Researcher: The target is a TOBE domain-containing protein from Dermacoccus. What are the sequences?

Modeller: The target comes first, then the starting antibody, with residues numbered sequentially along each chain.

Target: MAGHSGFIGSPAMNLFEVPIKDGKVLLGTSSIPMPTSANPKANRVTLGIRPEDLAPADEGLKVDVVMVEELGADAYVYGKTQADGEEYQVMARVDGRRPPKKGDTIFFAPKTDHIHLFDVETGERVND

Starting heavy and light chains: VH: EVQLVESGGGLVQPGGSLRLSCAASGFDISLAVLHWVRQAPGKGLEWVGLINNVFDDTIYDPKFQDRATISADNSKNTAYLQMNSLRAEDTAVYYCAREYALVIVYWGQGTLVTVSS VL: DIQMTQSPSSLSASVGDRVTITCRASRDIDYRLNWYQQKPGKAPKVLIYYADRLLEGVPSRFSGSGSGTDYTLTISSLQPEDFATYYCLQDDDTPFTFGQGTKVEIK

Both the structures and the binding effects discussed here are computed from models, and no experiment has yet tested them.

Researcher: Take the mutant with heavy-chain V33I/F55M and light-chain T94S. What do the old residues do, and what happens?

Modeller: Val33, in CDR-H1, has no lasting contact. Phe55, in CDR-H2, packs against target His4 and Phe7. Thr94, in CDR-L3, lies against target Ser10 and hydrogen-bonds to it through its own backbone. Together the swaps are predicted to boost binding, so all three carry forward. Ile33 now reaches target Gly9, but Met55 only grazes Ser5 and Ile8, and Ser94 loses its contact. The larger Ile33 may help, yet the contacts as a whole don't explain the gain, and no single swap can claim it.

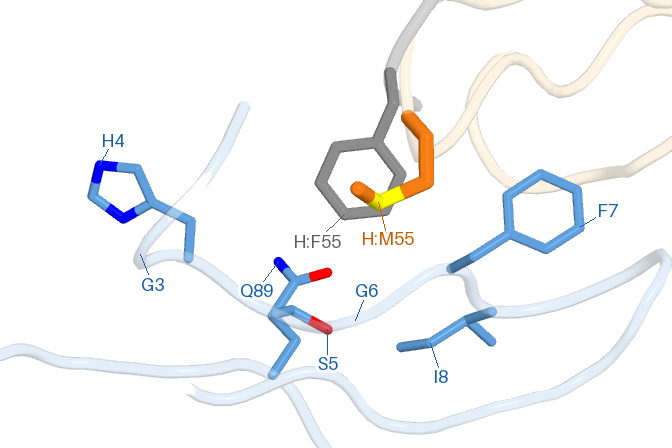
Heavy-chain F55M near target His4, Phe7 and Ile8, with the old side chain in gray, the new one in orange and the target's residues in blue. Each close-up shows one of several predicted models, with close polar atoms joined by dashes; only those that persist from model to model count as bonds in the text.

Researcher: Next is heavy-chain L102R, alone. What does that leucine contribute?

Modeller: Leu102 sits in CDR-H3 and packs against target Ala12, Pro51, Tyr76 and Met91. Predicted affinity increases with arginine here, and the mutant becomes the running best. Arg102 gives up Pro51 but keeps the other contacts. The binding pose also shifts: heavy-chain Leu50 now meets target Pro11, and Met55 gains Val90. Arginine's long side chain is probably able to keep much of the leucine's packing despite its charge, though the shift makes the exact cause hard to pin down.

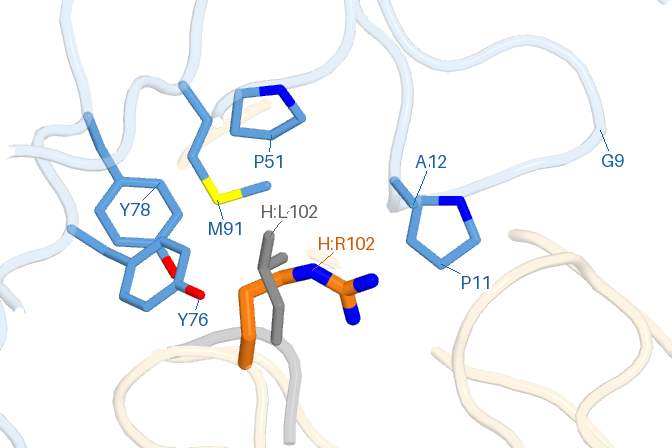
Heavy-chain L102R beside target Ala12, Pro51, Tyr76 and Met91.

Researcher: Now heavy-chain M55L/Y100I with light-chain S94T. What is at stake?

Modeller: In the running best, Met55 packs against target Gln89, Val90 and Met91. Tyr100, in CDR-H3, rests on target Glu69, and its side chain hydrogen-bonds to the backbone of Glu70. Light-chain Ser94 makes only a slight contact with Gly9. The combination is predicted to be severely damaging, and the running best stands. The model gives no dependable placement for the mutant, so its new contacts can't be read. One likely factor is that isoleucine has no hydroxyl to replace tyrosine's hydrogen bond, but the swaps came together.

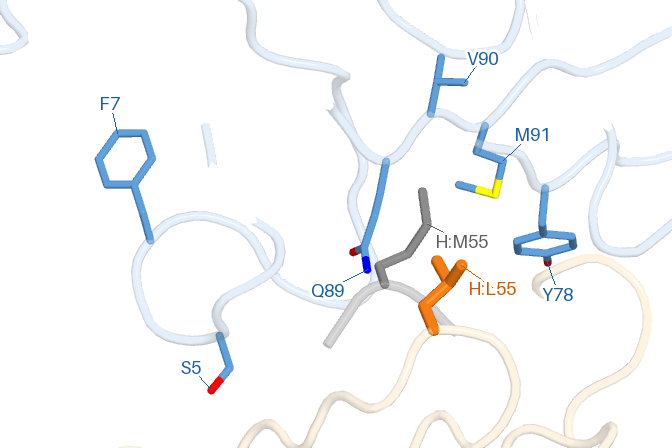
Heavy-chain M55L near target Gln89, Val90 and Met91.

Researcher: Does heavy-chain Y100N, by itself, say more about that tyrosine?

Modeller: It does, because nothing else changes. Tyr100 starts with the same packing on target Glu69 and the same hydrogen bond to the Glu70 backbone. The swap is predicted to diminish binding greatly, and it is dropped. Asn100 retains the hydrogen bond but loses the packing on Glu69. Heavy-chain Leu50 and Val54 also lose their contacts with target Pro11 and Tyr78. The likely reason is size: asparagine is polar but too small to replace the aromatic ring.

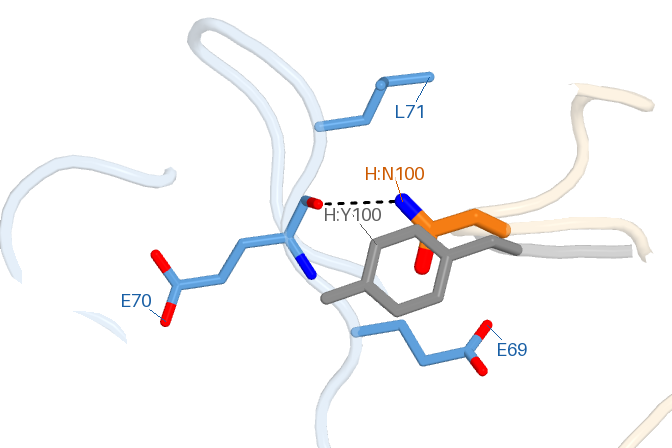
Heavy-chain Y100N beside target Glu69, Glu70 and Leu71.

Researcher: What about heavy-chain L31F/M55Y?

Modeller: Leu31, in CDR-H1, lightly touches target Met67 and Glu69, while Met55 packs against Gln89, Val90 and Met91. Predicted affinity decreases, so neither swap is kept. Phe31 adds only a light touch on Lys102. Tyr55 packs against Tyr78 and Gln89, and its side chain hydrogen-bonds to the backbones of Gly79 and Val90. Even so, the packing on Val90 and Met91 is gone, as is Leu50's contact with Pro11. The new polar contacts perhaps don't repay that lost packing, although Phe31 could also contribute.

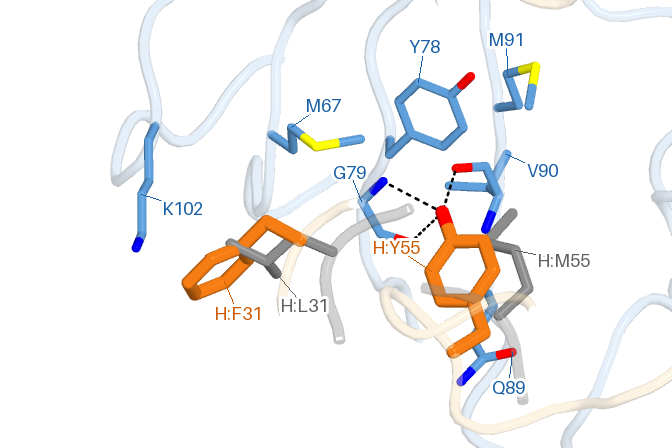
Heavy-chain L31F and M55Y, with target Met67, Tyr78, Gln89, Met91 and Lys102.

Researcher: Then heavy-chain Y100F with light-chain Y50E/F96P?

Modeller: Tyr100 has the contacts already described with target Glu69 and Glu70. Light-chain Tyr50, in CDR-L2, hydrogen-bonds to target Arg93, and Phe96, in CDR-L3, packs against Pro11. This mutant is predicted to lose a great deal of affinity, and the running best is unchanged. Again the model can't settle on a pose. Phe100 keeps an aromatic ring but lacks the hydroxyl, which may matter. Losing the ring of Phe96 could matter too, and the trial can't separate them.

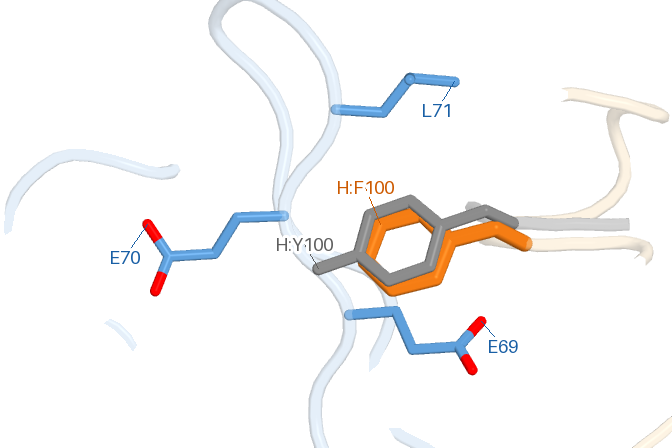
Heavy-chain Y100F near target Glu69, Glu70 and Leu71.

Researcher: How does heavy-chain D56N with light-chain Y50W/S94N fare?

Modeller: Asp56, in CDR-H2, brushes target Gln89. Light-chain Tyr50 hydrogen-bonds to Arg93, and Ser94 lightly meets Gly9. The set is predicted to be damaging and isn't carried forward. Asn56 has no lasting contact, and Asn94 makes only slight ones with Ile8 and Ser10. Trp50 packs against Asp74 and Tyr76 but no longer bonds to Arg93. Losing that polar link may outweigh the added aromatic surface, though no swap was tested alone.

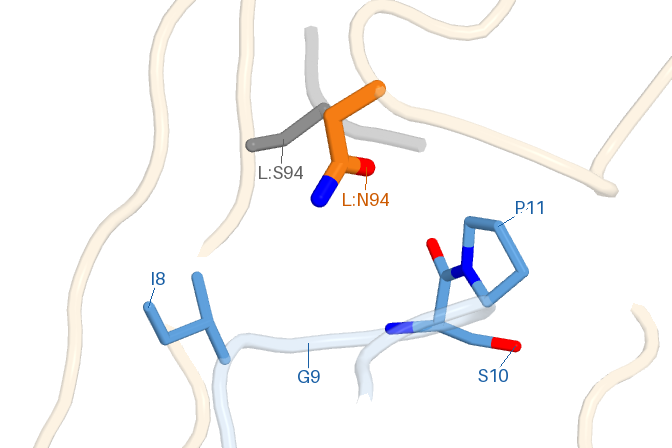
Light-chain S94N near target Ile8, Gly9, Ser10 and Pro11.

Researcher: Consider heavy-chain A101V with light-chain D93N.

Modeller: Ala101, in CDR-H3, packs against target Glu69, Leu71 and Tyr76, and its backbone hydrogen-bonds to Glu69. Light-chain Asp93 has a slight contact with Gly9. Together the swaps are predicted to weaken binding severely, so the alanine and aspartate stay. No reliable pose emerges, leaving no new contacts to compare. Valine's extra bulk may not fit at such a closely packed position, but that is an inference, and D93N can't be excluded as a cause.

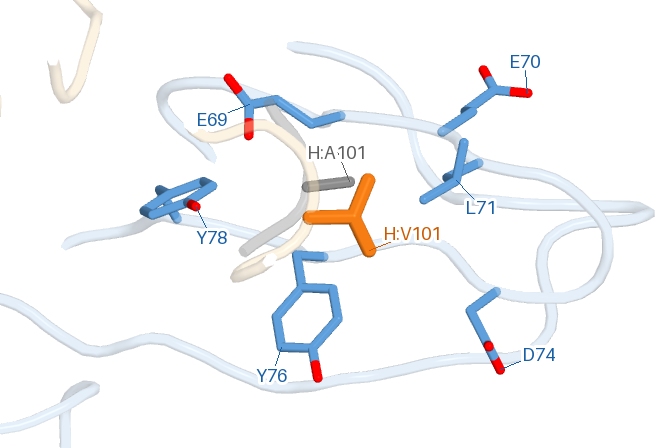
Heavy-chain A101V beside target Glu69, Leu71 and Tyr76.

Researcher: Could a leucine serve at position 100? The mutant is heavy-chain Y100L with light-chain D91E.

Modeller: Tyr100 again brings packing on target Glu69 and the hydrogen bond to Glu70's backbone. Asp91, in CDR-L3, has no lasting contact. The pair is predicted to be highly damaging and is set aside. Leu100 still packs against Glu69 but has lost the hydrogen bond, while Glu91 touches nothing steadily. Light-chain Arg32 and Tyr50 also lose their hydrogen bonds to Tyr76 and Arg93. Leucine offers bulk without a polar group, which probably explains part of the drop.

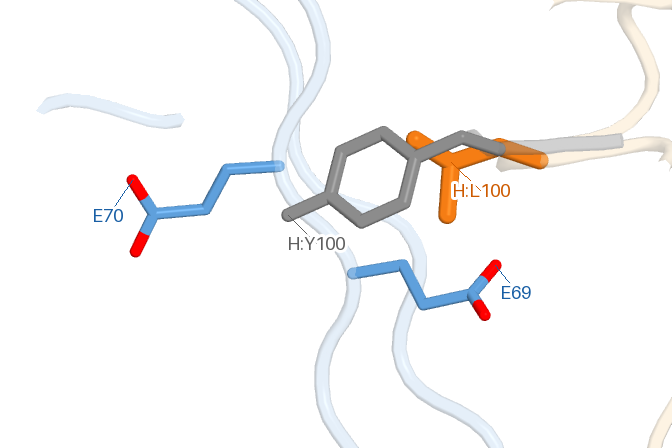
Heavy-chain Y100L with target Glu69 and Glu70.

Researcher: What if heavy-chain M55F/R102L brings back a leucine at 102?

Modeller: Met55 packs against target Gln89, Val90 and Met91, and Arg102 against Ala12, Tyr76 and Met91. This double mutant is predicted to diminish binding, so Met55 and Arg102 remain. Phe55 keeps only Gln89. Leu102 packs against Pro11, Pro51, Tyr76 and Met91, but the pose shifts, and heavy-chain Leu50 and Val54 lose Pro11 and Tyr78. Phenylalanine's rigid ring may suit the Val90 and Met91 surface less well than flexible methionine does. The share due to each swap is unknown.

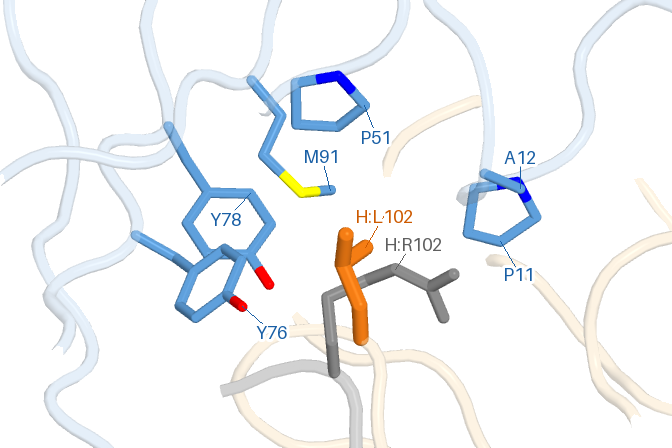
Heavy-chain R102L near target Pro11, Ala12, Tyr76 and Met91.

Researcher: And heavy-chain L50F/V54S/R98H?

Modeller: In CDR-H2, Leu50 packs against target Pro11 and Val54 against Tyr78. Arg98, in CDR-H3, forms a salt bridge with Glu69. Predicted affinity decreases sharply, and all three swaps are rejected. Phe50 and His98 find no lasting contact, Ser54 only skims Gln89, and the pose shifts. The lost salt bridge is a plausible contributor, as is serine's small, polar side chain in place of valine. The trial doesn't rank them.

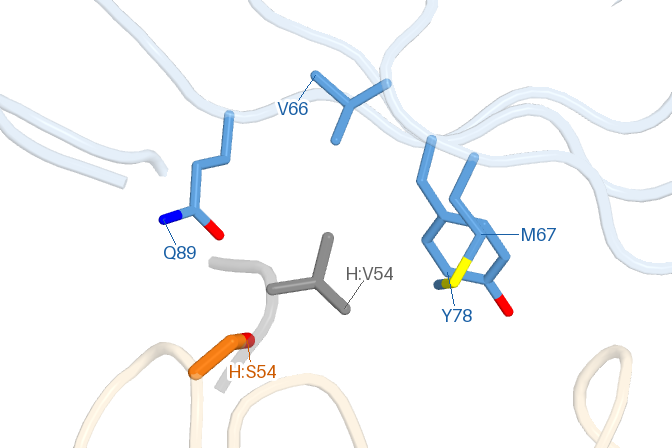
Heavy-chain V54S near target Met67, Tyr78 and Gln89.

Researcher: Try position 54 again: heavy-chain V54I with light-chain D30Y.

Modeller: Val54 packs against target Tyr78. Light-chain Asp30, in CDR-L1, lies close to target Glu52, and both are negatively charged. The pair is predicted to be advantageous, and both swaps join the running best. Ile54 packs against Met67 and Tyr78, and its backbone hydrogen-bonds to Gln89. Tyr30 packs against Arg50, while light-chain Arg32 gains a salt bridge with Glu52. Added bulk at 54 and relief of the like-charge repulsion at 30 both fit the result, but their shares are unresolved.

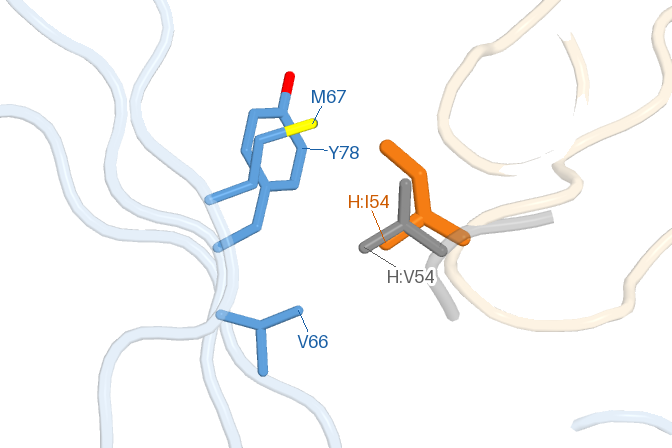
Heavy-chain V54I beside target Val66, Met67 and Tyr78.

Researcher: Can heavy-chain L31E find a partner?

Modeller: Leu31 has only light contact with target Met67 and Glu69. The swap is predicted to be tolerated, with binding essentially unchanged, so leucine stays in the running best. Glu31 does form a salt bridge with target Lys102, as opposite charges allow. The contacts don't show why this brings no net gain.

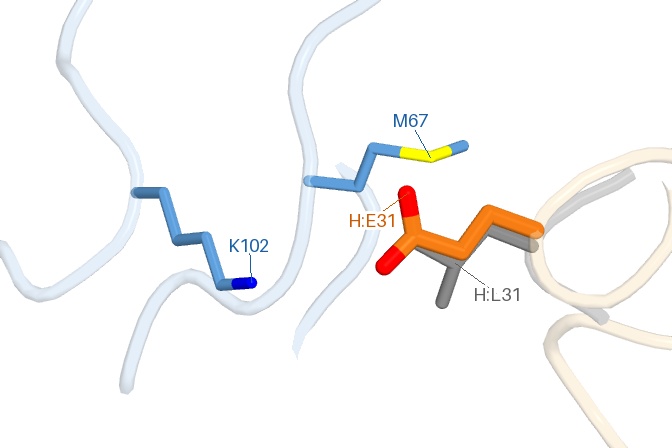
Heavy-chain L31E with target Met67 and Lys102.

Researcher: What does light-chain D91S/S94T do?

Modeller: In the current running best, Asp91 lightly touches target Ala12 and Ser94 packs against Pro11. The double mutant is predicted to bind less well and isn't adopted. Ser91 makes a slight contact with Ser10, but Thr94 has no lasting one. Light-chain Arg32 also loses its hydrogen bond to Tyr76 and sits near the like-charged Arg50. Threonine's added bulk may disturb the fit near Pro11, though D91S could share the blame.

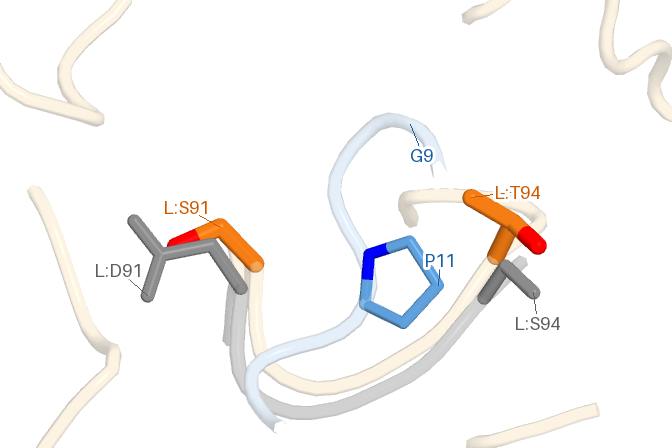
Light-chain S94T and D91S near target Gly9 and Pro11.

Researcher: Which design stands as the best overall?

Modeller: It is the one carrying heavy-chain V33I/V54I/F55M/L102R and light-chain D30Y/T94S. Its predicted binding is far stronger than that of the starting design.

Final heavy and light chains: VH: EVQLVESGGGLVQPGGSLRLSCAASGFDISLAILHWVRQAPGKGLEWVGLINNIMDDTIYDPKFQDRATISADNSKNTAYLQMNSLRAEDTAVYYCAREYARVIVYWGQGTLVTVSS VL: DIQMTQSPSSLSASVGDRVTITCRASRDIYYRLNWYQQKPGKAPKVLIYYADRLLEGVPSRFSGSGSGTDYTLTISSLQPEDFATYYCLQDDDSPFTFGQGTKVEIK

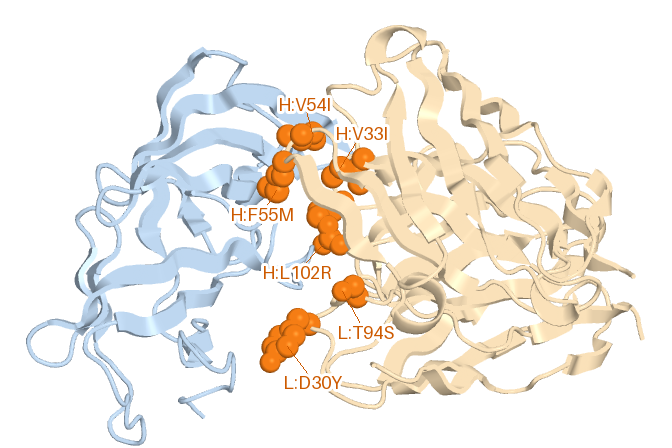
The whole final complex, with the target in pale blue, the binder in pale orange and the side chains that differ from the start as orange spheres.

Researcher: So what does this target want from a binder?

Modeller: The predictions favor a CDR-H3 built around Tyr100. It needs both an aromatic ring against target Glu69 and a hydroxyl that bonds to Glu70's backbone. Asparagine alone fails badly in the models, and isoleucine, phenylalanine and leucine all fall in combinations.

Beside it, small Ala101 and positively charged Arg98 look worth keeping, though their replacements were tested only in company. At 102, a long arginine is favored over leucine, most clearly in the single swap.

In CDR-H2, the predictions favor flexible, hydrophobic Met55 near Gln89 and Met91, and a branched, greasy Ile54 against Met67 and Tyr78. Leucine, tyrosine and phenylalanine at 55, and serine at 54, all appear in weaker mutants, but never alone.

On the light chain, charge matching looks sensible: Arg32 with target Glu52, Asp92 with Arg50, and Arg53 with Asp74. Those residues were never varied, so their value is inferred from contacts. A negative charge at 30, near Glu52, is best avoided. Tyr50 near Arg93 and small Ser94 near Pro11 also seem worth keeping, with the same doubt about combined swaps. Heavy-chain position 31 is more permissive, since glutamate there changes little.